A phenylalanine sits on a strand of the target, a DUF3805 domain-containing protein from Pseudomonadota, in a site rich in glutamates. The binder is a nanobody, numbered sequentially along its chain. All structures and binding changes here are predictions, not measurements.

Target: MSILETEWWSLALPPEWWAESEEESILVGDHDGVGCIEISTLHKETGEFDPVTVEQIVREESEPEQVWNAASLAEFKGLTSSYVAEDAAIREWYVARGAMLLFVTYSCEVENRGMDDAAVDEILDTLVAL

Starting binder: DVQLVESGGGLVQPGGSLRLSCAASGDTSNIRRMGWYRQAPGKQRELVATIFKKGIKIYADSVKGRFTISRDNAKNTVYLQMNSLRPEDTAVYYCNALVREQPLISRDYWGQGTLVTVSS

This is the structural model for those sequences.
């Protein structure tokens, strides 16, 4: 178990998962190469991302038919959706806490769909705002 | 791949105005949002403003009412109109774009920065 710590949040990673940090984007992947989590951060110095703003962003950035459900990733709250596109299985989250909005995606090849779900859920539930 | 080139920085007196431009080139069809961050000496980089693909705008509280972000979709260019400039606005301003690469993964791209100095 290792801790990935960024300027604004941290995650706990199982031994088989790795992380690569590039400023506002973090890539987290399984050593076996099945799938990848990417986390993008939008952080204001002050203020908040309220639920109405999160919903507006999601509505503007998604297809009208895309189904979104309430979700939490630890203390971050917002919306999640999952779908298959082209040859990939995708899970998306837009979640916020205070002045921080996270856009999280997990993706893998469609034939690997579901293989990482439990691990991904467990990893993302370790998110801590710093 | 996306490349971002900023322009429009410079020296200006307090109360003055500047307009920054950021031109995006390369594979720009899947840009989800573009925006501006700034970094003053000895400080962390902070969000200034961002504009989402369909026009939602988010501003830092410190610039709200003074700065306006806008986009020209035909030119893949984002602008930051900075009015009523103050010495504390002095910083290197960086353009940022979040791009959805292959339908699955979003990635941040950054420009090299343009210096804004507000000084009498």
């Amino acid at each position: 178990m290792s801790i990935l710590e960024t300027e604004w949040w941290s995650l706990a990673l199982p031994p088989e998962w790795w992380a690569e940090s590039e400023e506002e984007s973090i890539l987290v992947g399984d050593h076996d190469g099945v799938g990848c989590i990417e986390i993008s951060t939008l952080h204001k110095e002050t203020g908040e991302f309220d639920p109405v703003t999160v919903e507006q962003i999601v509505r503007e950035e998604s297809e009208p038919e895309q189904v979104w459900n309430a979700a939490s990733l630890a203390e971050f709250k917002g919306l999640t959706s999952s779908y298959v596109a082209e040859d990939a299985a995708i899970r998306e989250w837009y979640v916020a806490r205070g002045a921080m909005l996270l856009f999280v995606t997990y993706s893998c090849e469609v034939e690997n769909r579901g293989m990482d779900d439990a691990a991904v859920d467990e990893i993302l539930d370790t998110l801590v705002a710093l | 791949d996306v490349q971002l080139v900023e322009s429009g920085g410079g020296l200006v007196q307090p109360g003055g105005s500047l307009r920054l431009s950021c031109a995006a080139s390369g594979d720009t069809s899947n840009i989800r949002r573009m925006g501006w961050y700034r970094q003053a000496p000895g400080k962390q980089r902070e969000l200034v403003a961002t504009i989402f693909k369909k026009g939602i705008k988010i501003y830092a509280d410190s610039v709200k009412g003074r700065f306006t972000i806008s986009r020209d979709n035909a030119k893949n260019t984002v602008y930051l109109q900075m009015n009523s400039l103050r010495p504390e606005d002095t910083a290197v301003y960086y353009c940022n774009a979040l791009v959805r690469e292959q339908p699955l993964i979003s990635r941040d791209y950054w420009g090299q920065g343009t210096l804004v100095t507000v000084s009498s």

## T50S and I58D

The starting binder has no reliable pose, so its contacts are unknown. What do the CDR2 mutations T50S and I58D do?

Predicted affinity is lower. The pose remains uncertain and offers no explanation, and the starting binder stays as the working design.

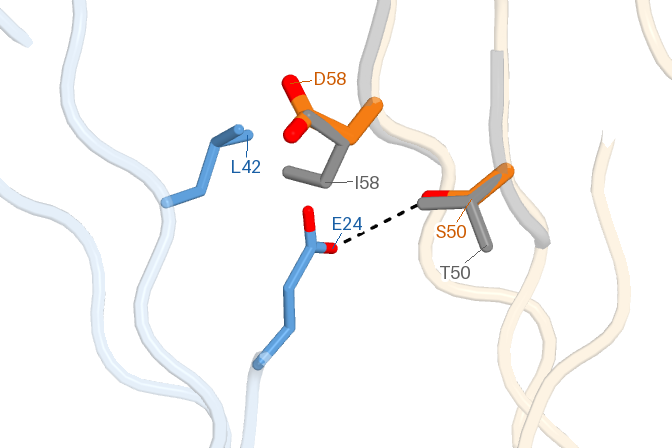
T50S and I58D near target Glu24 and Leu42, with old side chains overlaid in gray, new ones orange and target residues blue. These views use one predicted model apiece and draw its polar contacts as dashes; the text follows the consensus of the predictions, so the two can differ.

## R33G and R107E

What if R33G in CDR1 and R107E in CDR3 replace two arginines whose partners are unknown?

This design also has lower predicted affinity, with no dependable contacts to show why.

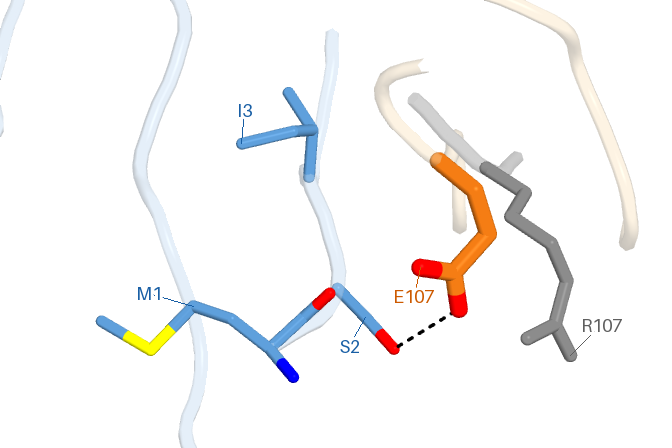
R107E near target Met1, Ser2 and Ile3.

## K53R and L104G

Still without known contacts, how does the binder respond to K53R in CDR2 and L104G in CDR3?

Predicted affinity is higher, and a credible pose emerges. Binder Arg53 grazes target Glu60, while Gly104 makes a backbone hydrogen bond to target Thr105. Glycine may let the loop approach that strand, though neither mutation is tested alone. Both enter the working design.

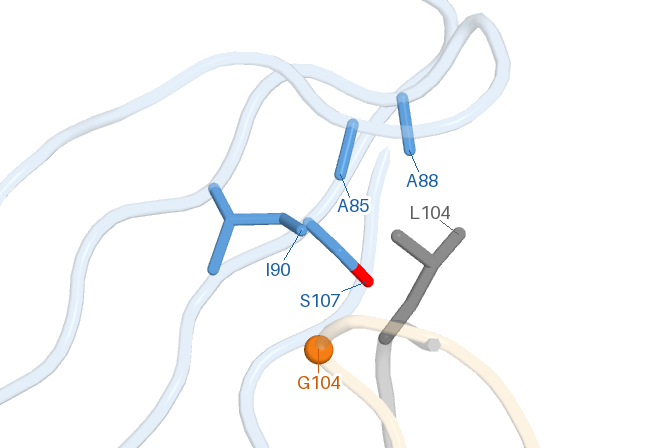
L104G near target Ala85, Ala88, Ile90 and Ser107.

## F52Y

Binder Phe52 in CDR2 rests against Ile57 and Glu61 on a target helix. What happens when F52Y adds a hydroxyl?

Predicted affinity is much lower, and the pose becomes unreliable. Burying a polar group beside target Ile57 may be costly.

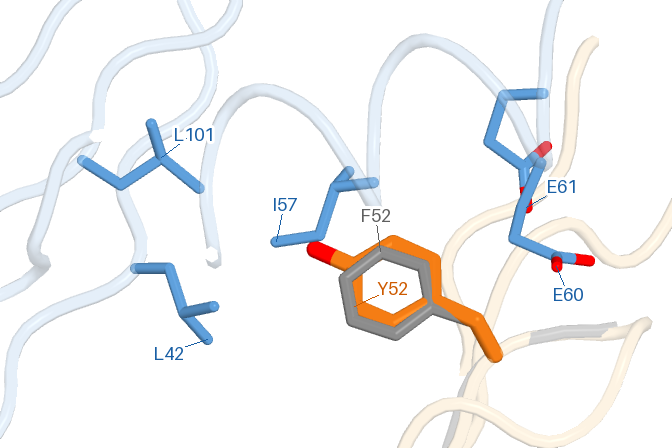
F52Y near target Leu42, Ile57, Glu60 and Glu61.

## R33A and F52L

Binder Arg33 hydrogen-bonds to target Ser40, and Phe52 meets the helix. What comes of shrinking both with R33A and F52L?

The result is far lower predicted affinity and no trustworthy pose. Losing the hydrogen bond, the ring or both could be responsible.

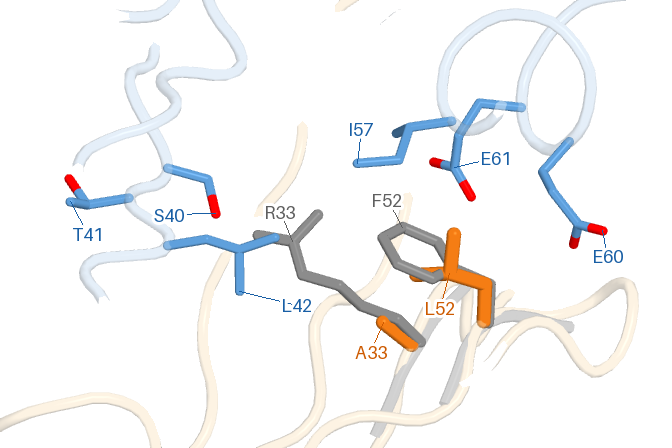
R33A and F52L near target Ser40, Leu42, Ile57 and Glu61.

## K54R and D108E

Lys54 in CDR2 lies against target Glu60, while Asp108 in CDR3 brushes target Glu24, Ser25 and Ser40. How do the charge-preserving K54R and D108E fare?

They lower predicted affinity and leave the binder's placement uncertain. Side-chain shape may matter at one or both positions.

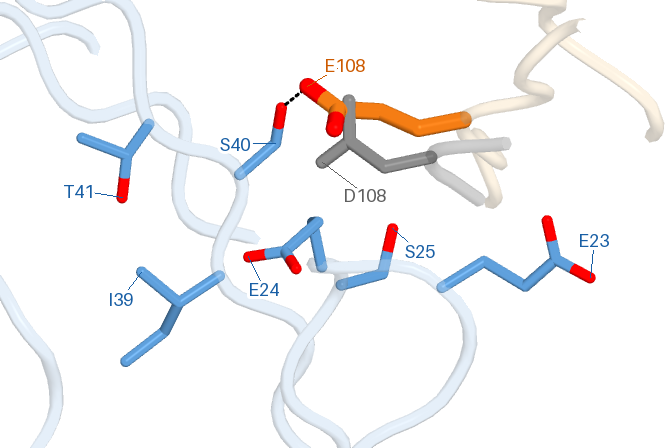
D108E near target Glu24, Ser25 and Ser40.

## F52N

What if F52N puts a small amide where the binder's ring meets target Ile57 and Glu61?

Predicted affinity is far lower, without a clear pose. Asparagine probably cannot replace the ring's broad nonpolar surface.

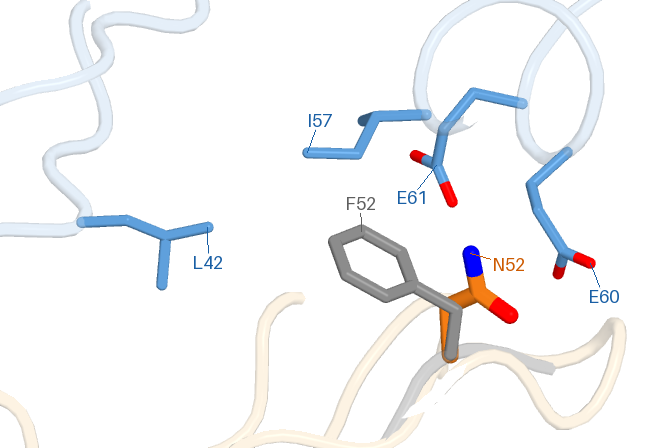
F52N near target Ile57, Glu60 and Glu61.

## F52L and P103E

Pro103 in CDR3 leans on target Ala85 and Glu86. What does P103E do alongside F52L at the helix contact?

The pair gives much lower predicted affinity, and its contacts cannot be trusted. Placing a negative charge near target Glu86 could hurt, as could losing the aromatic ring.

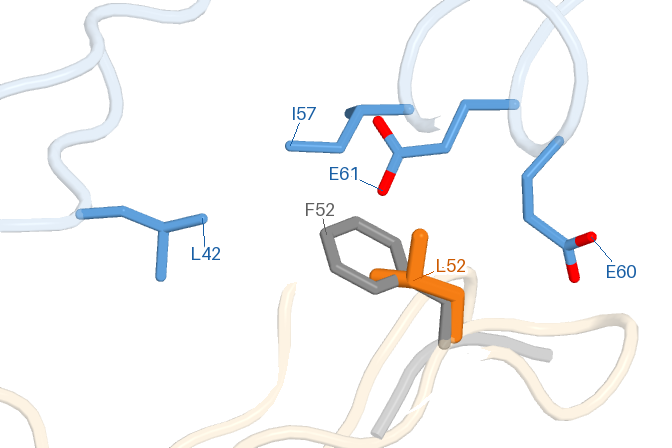
F52L near target Leu42, Ile57 and Glu61.

## R33Q and P103H

How does the design fare when R33Q replaces the partner of target Ser40, and P103H the partner of target Ala85 and Glu86?

Its predicted affinity is much lower, and its pose is unresolved. Arginine's reach or proline's rigidity may be missed.

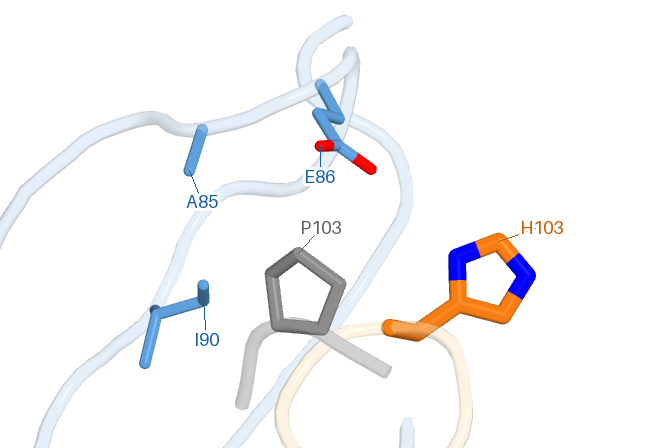
P103H near target Ala85, Glu86 and Ile90.

## F52H and I105N

Ile105 in CDR3 only skims target Glu38 and Ser107. What follows from I105N together with F52H at the helix?

Far lower predicted affinity follows, with no dependable pose. Both mutations add polarity, which may weaken nonpolar packing.

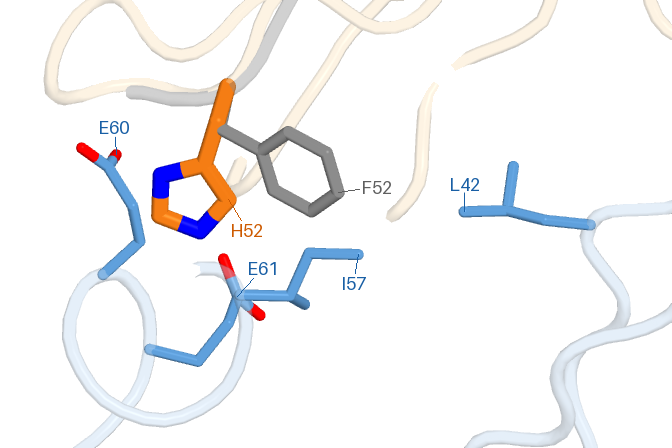
F52H near target Ile57, Glu60 and Glu61.

## R33G

What does R33G do alone, removing the side chain that bonds to target Ser40?

Predicted affinity is much lower, and the pose is uncertain. Glycine may leave a gap at the interface or loosen CDR1.

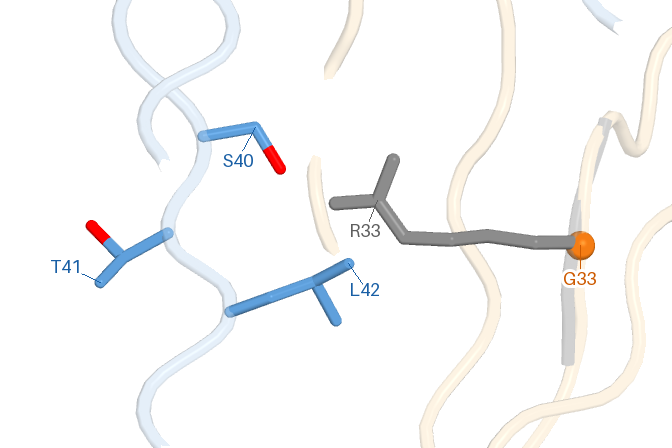
R33G near target Ser40, Thr41 and Leu42.

## R33I and Y59W

Binder Arg33 bonds to target Ser40, and Tyr59 in CDR2 grazes target Lys44. What about R33I with Y59W?

Predicted affinity is higher, and both mutations join the working design. Ile33 packs against target Phe103, while Trp59 still only grazes Lys44. Nonpolar packing may more than repay the lost hydrogen bond, although the two mutations are not separated.

Elsewhere, binder Arg32 trades a hydrogen bond to the backbone of target Glu61 for one to target Tyr94. Binder Gln44 gains a hydrogen bond to target Glu7, binder Ile58 meets target Lys44, and binder Thr50 leaves target Leu42.

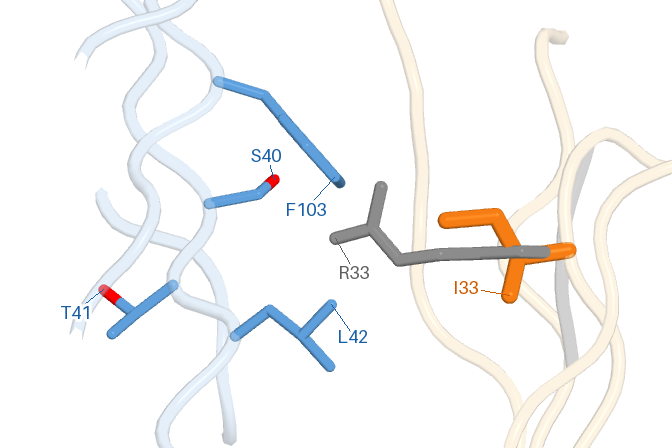
R33I near target Ser40, Leu42 and Phe103.

## I56W and G104I

Ile56 in CDR2 sits against target Gln56, Ile57 and Glu60, and binder Gly104 bonds to target Thr105. What if I56W and G104I enlarge both?

This design has far lower predicted affinity and cannot be placed reliably. Tryptophan may be too bulky, or a side chain at binder position 104 may obstruct the backbone bond.

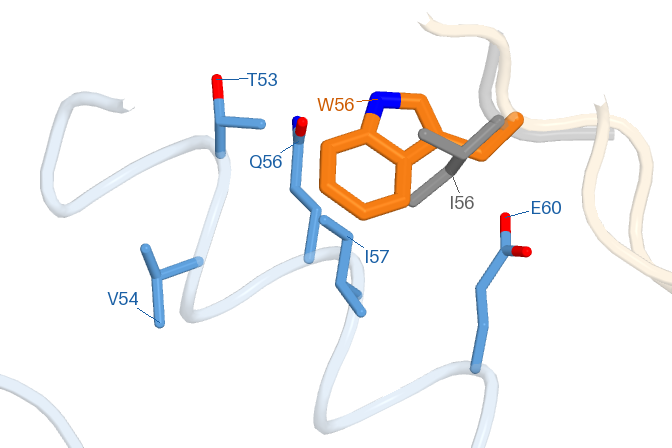
I56W near target Thr53, Gln56, Ile57 and Glu60.

## G55V and R107Y

Gly55 in CDR2 lightly contacts target Glu60, and binder Arg107 forms a salt bridge with target Glu22. What do G55V and R107Y bring?

They bring much lower predicted affinity and a doubtful pose. Tyrosine cannot keep the salt bridge, and valine may strain CDR2, so either could contribute.

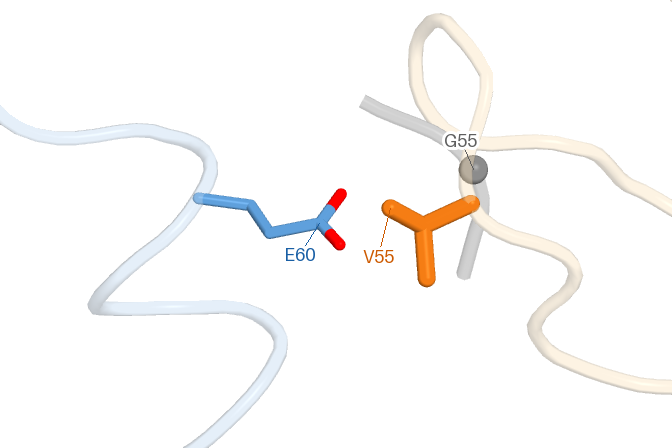
G55V near target Glu60.

## L98P and I105Y

Leu98 in CDR3 presses on target Phe103, while binder Ile105 skims target Glu38 and Ser107. How do L98P and I105Y compare?

Predicted affinity is far lower, with no clear placement. Proline might distort the backbone, or tyrosine might crowd the interface.

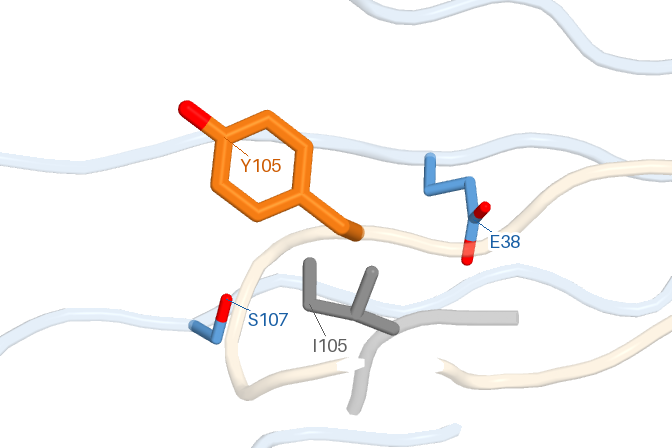
I105Y near target Glu38 and Ser107.

## F52Y and L98Y

Binder Phe52 now touches target Phe103 as well as the helix, sharing that ring with binder Leu98. What happens with F52Y and L98Y?

Predicted affinity is much lower, and the pose is unreliable. F52Y was already costly alone, so the part played by L98Y is unknown.

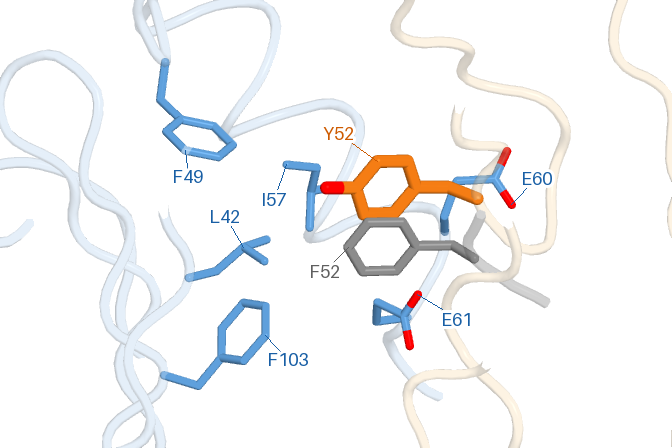
F52Y near target Ile57, Glu61 and Phe103.

## I56V and G104L

What if I56V shortens the side chain on target Gln56, Ile57 and Glu60, while G104L restores leucine at the bond to target Thr105?

The design has far lower predicted affinity and no convincing pose. Reduced helix coverage and the loss of glycine are both plausible causes.

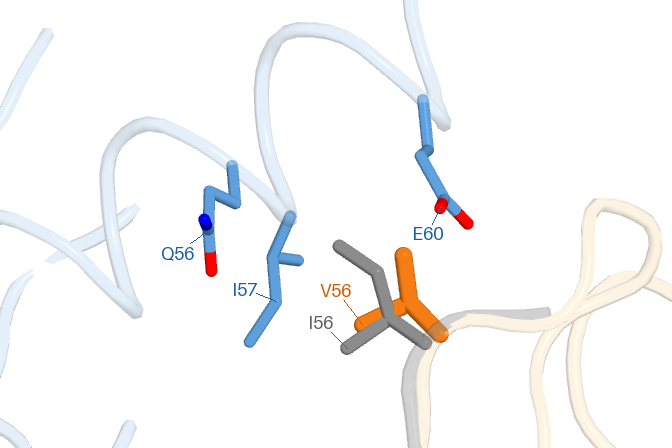
I56V near target Gln56, Ile57 and Glu60.

## I56F

What does I56F do alone, placing a ring where the binder's isoleucine meets target Gln56, Ile57 and Glu60?

Predicted affinity is much higher, and the working design takes the mutation. Phe56 keeps those contacts, reaches target Thr53 and makes a backbone hydrogen bond to Glu60. Its flat ring probably covers more of the helix.

Target Glu60 also gains packing from binder Phe52 and a backbone hydrogen bond with binder Lys54, while binder Ile58 shifts from target Lys44 to Ile57. In exchange, Phe52 leaves target Phe103, and binder Arg100 loses a salt bridge with target Glu92.

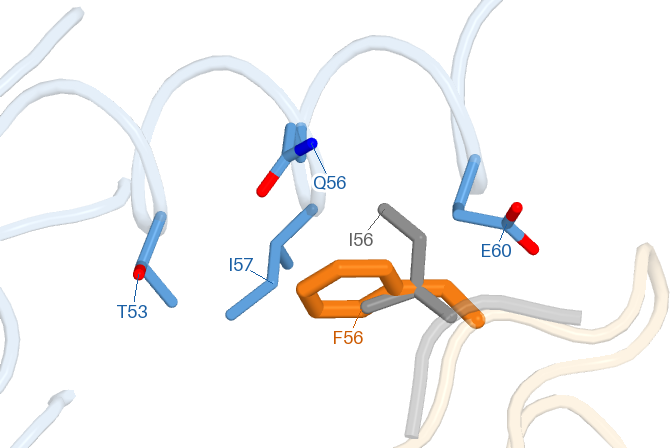
I56F near target Thr53, Gln56, Ile57 and Glu60.

## The resulting binder

The best design carries R33I, K53R, I56F, Y59W and L104G. Its predicted affinity is far higher than the starting binder's, and its interface is modelled with confidence.

Final binder: DVQLVESGGGLVQPGGSLRLSCAASGDTSNIRIMGWYRQAPGKQRELVATIFRKGFKIWADSVKGRFTISRDNAKNTVYLQMNSLRPEDTAVYYCNALVREQPGISRDYWGQGTLVTVSS

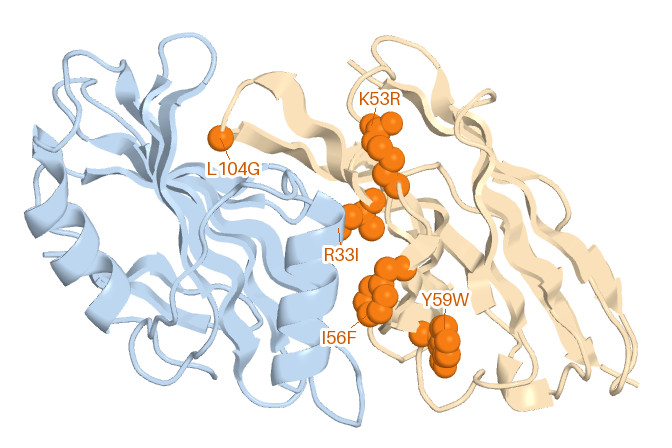
The final complex, with the target pale blue, the binder pale orange and mutated side chains as orange spheres.

## What the predictions favor

The predictions favor phenylalanines at binder positions 52 and 56, against the target helix around Ile57 and Glu60. They also favor designs with nonpolar Ile33 and Leu98 on target Phe103, and with Pro103 and Gly104 in CDR3, where the backbone bonds to target Thr105, though that evidence comes from paired mutations. Around this core, binder Arg32, Arg45 and Arg107 form salt bridges with target Glu61, Glu24 and Glu22, respectively.

The clearest things to avoid in the binder are polar replacements at 52, even tyrosine, and glycine at 33. Less directly, the predictions discourage leucine at 52, bulk at 104, proline at 98 and loss of the positive charge at 107.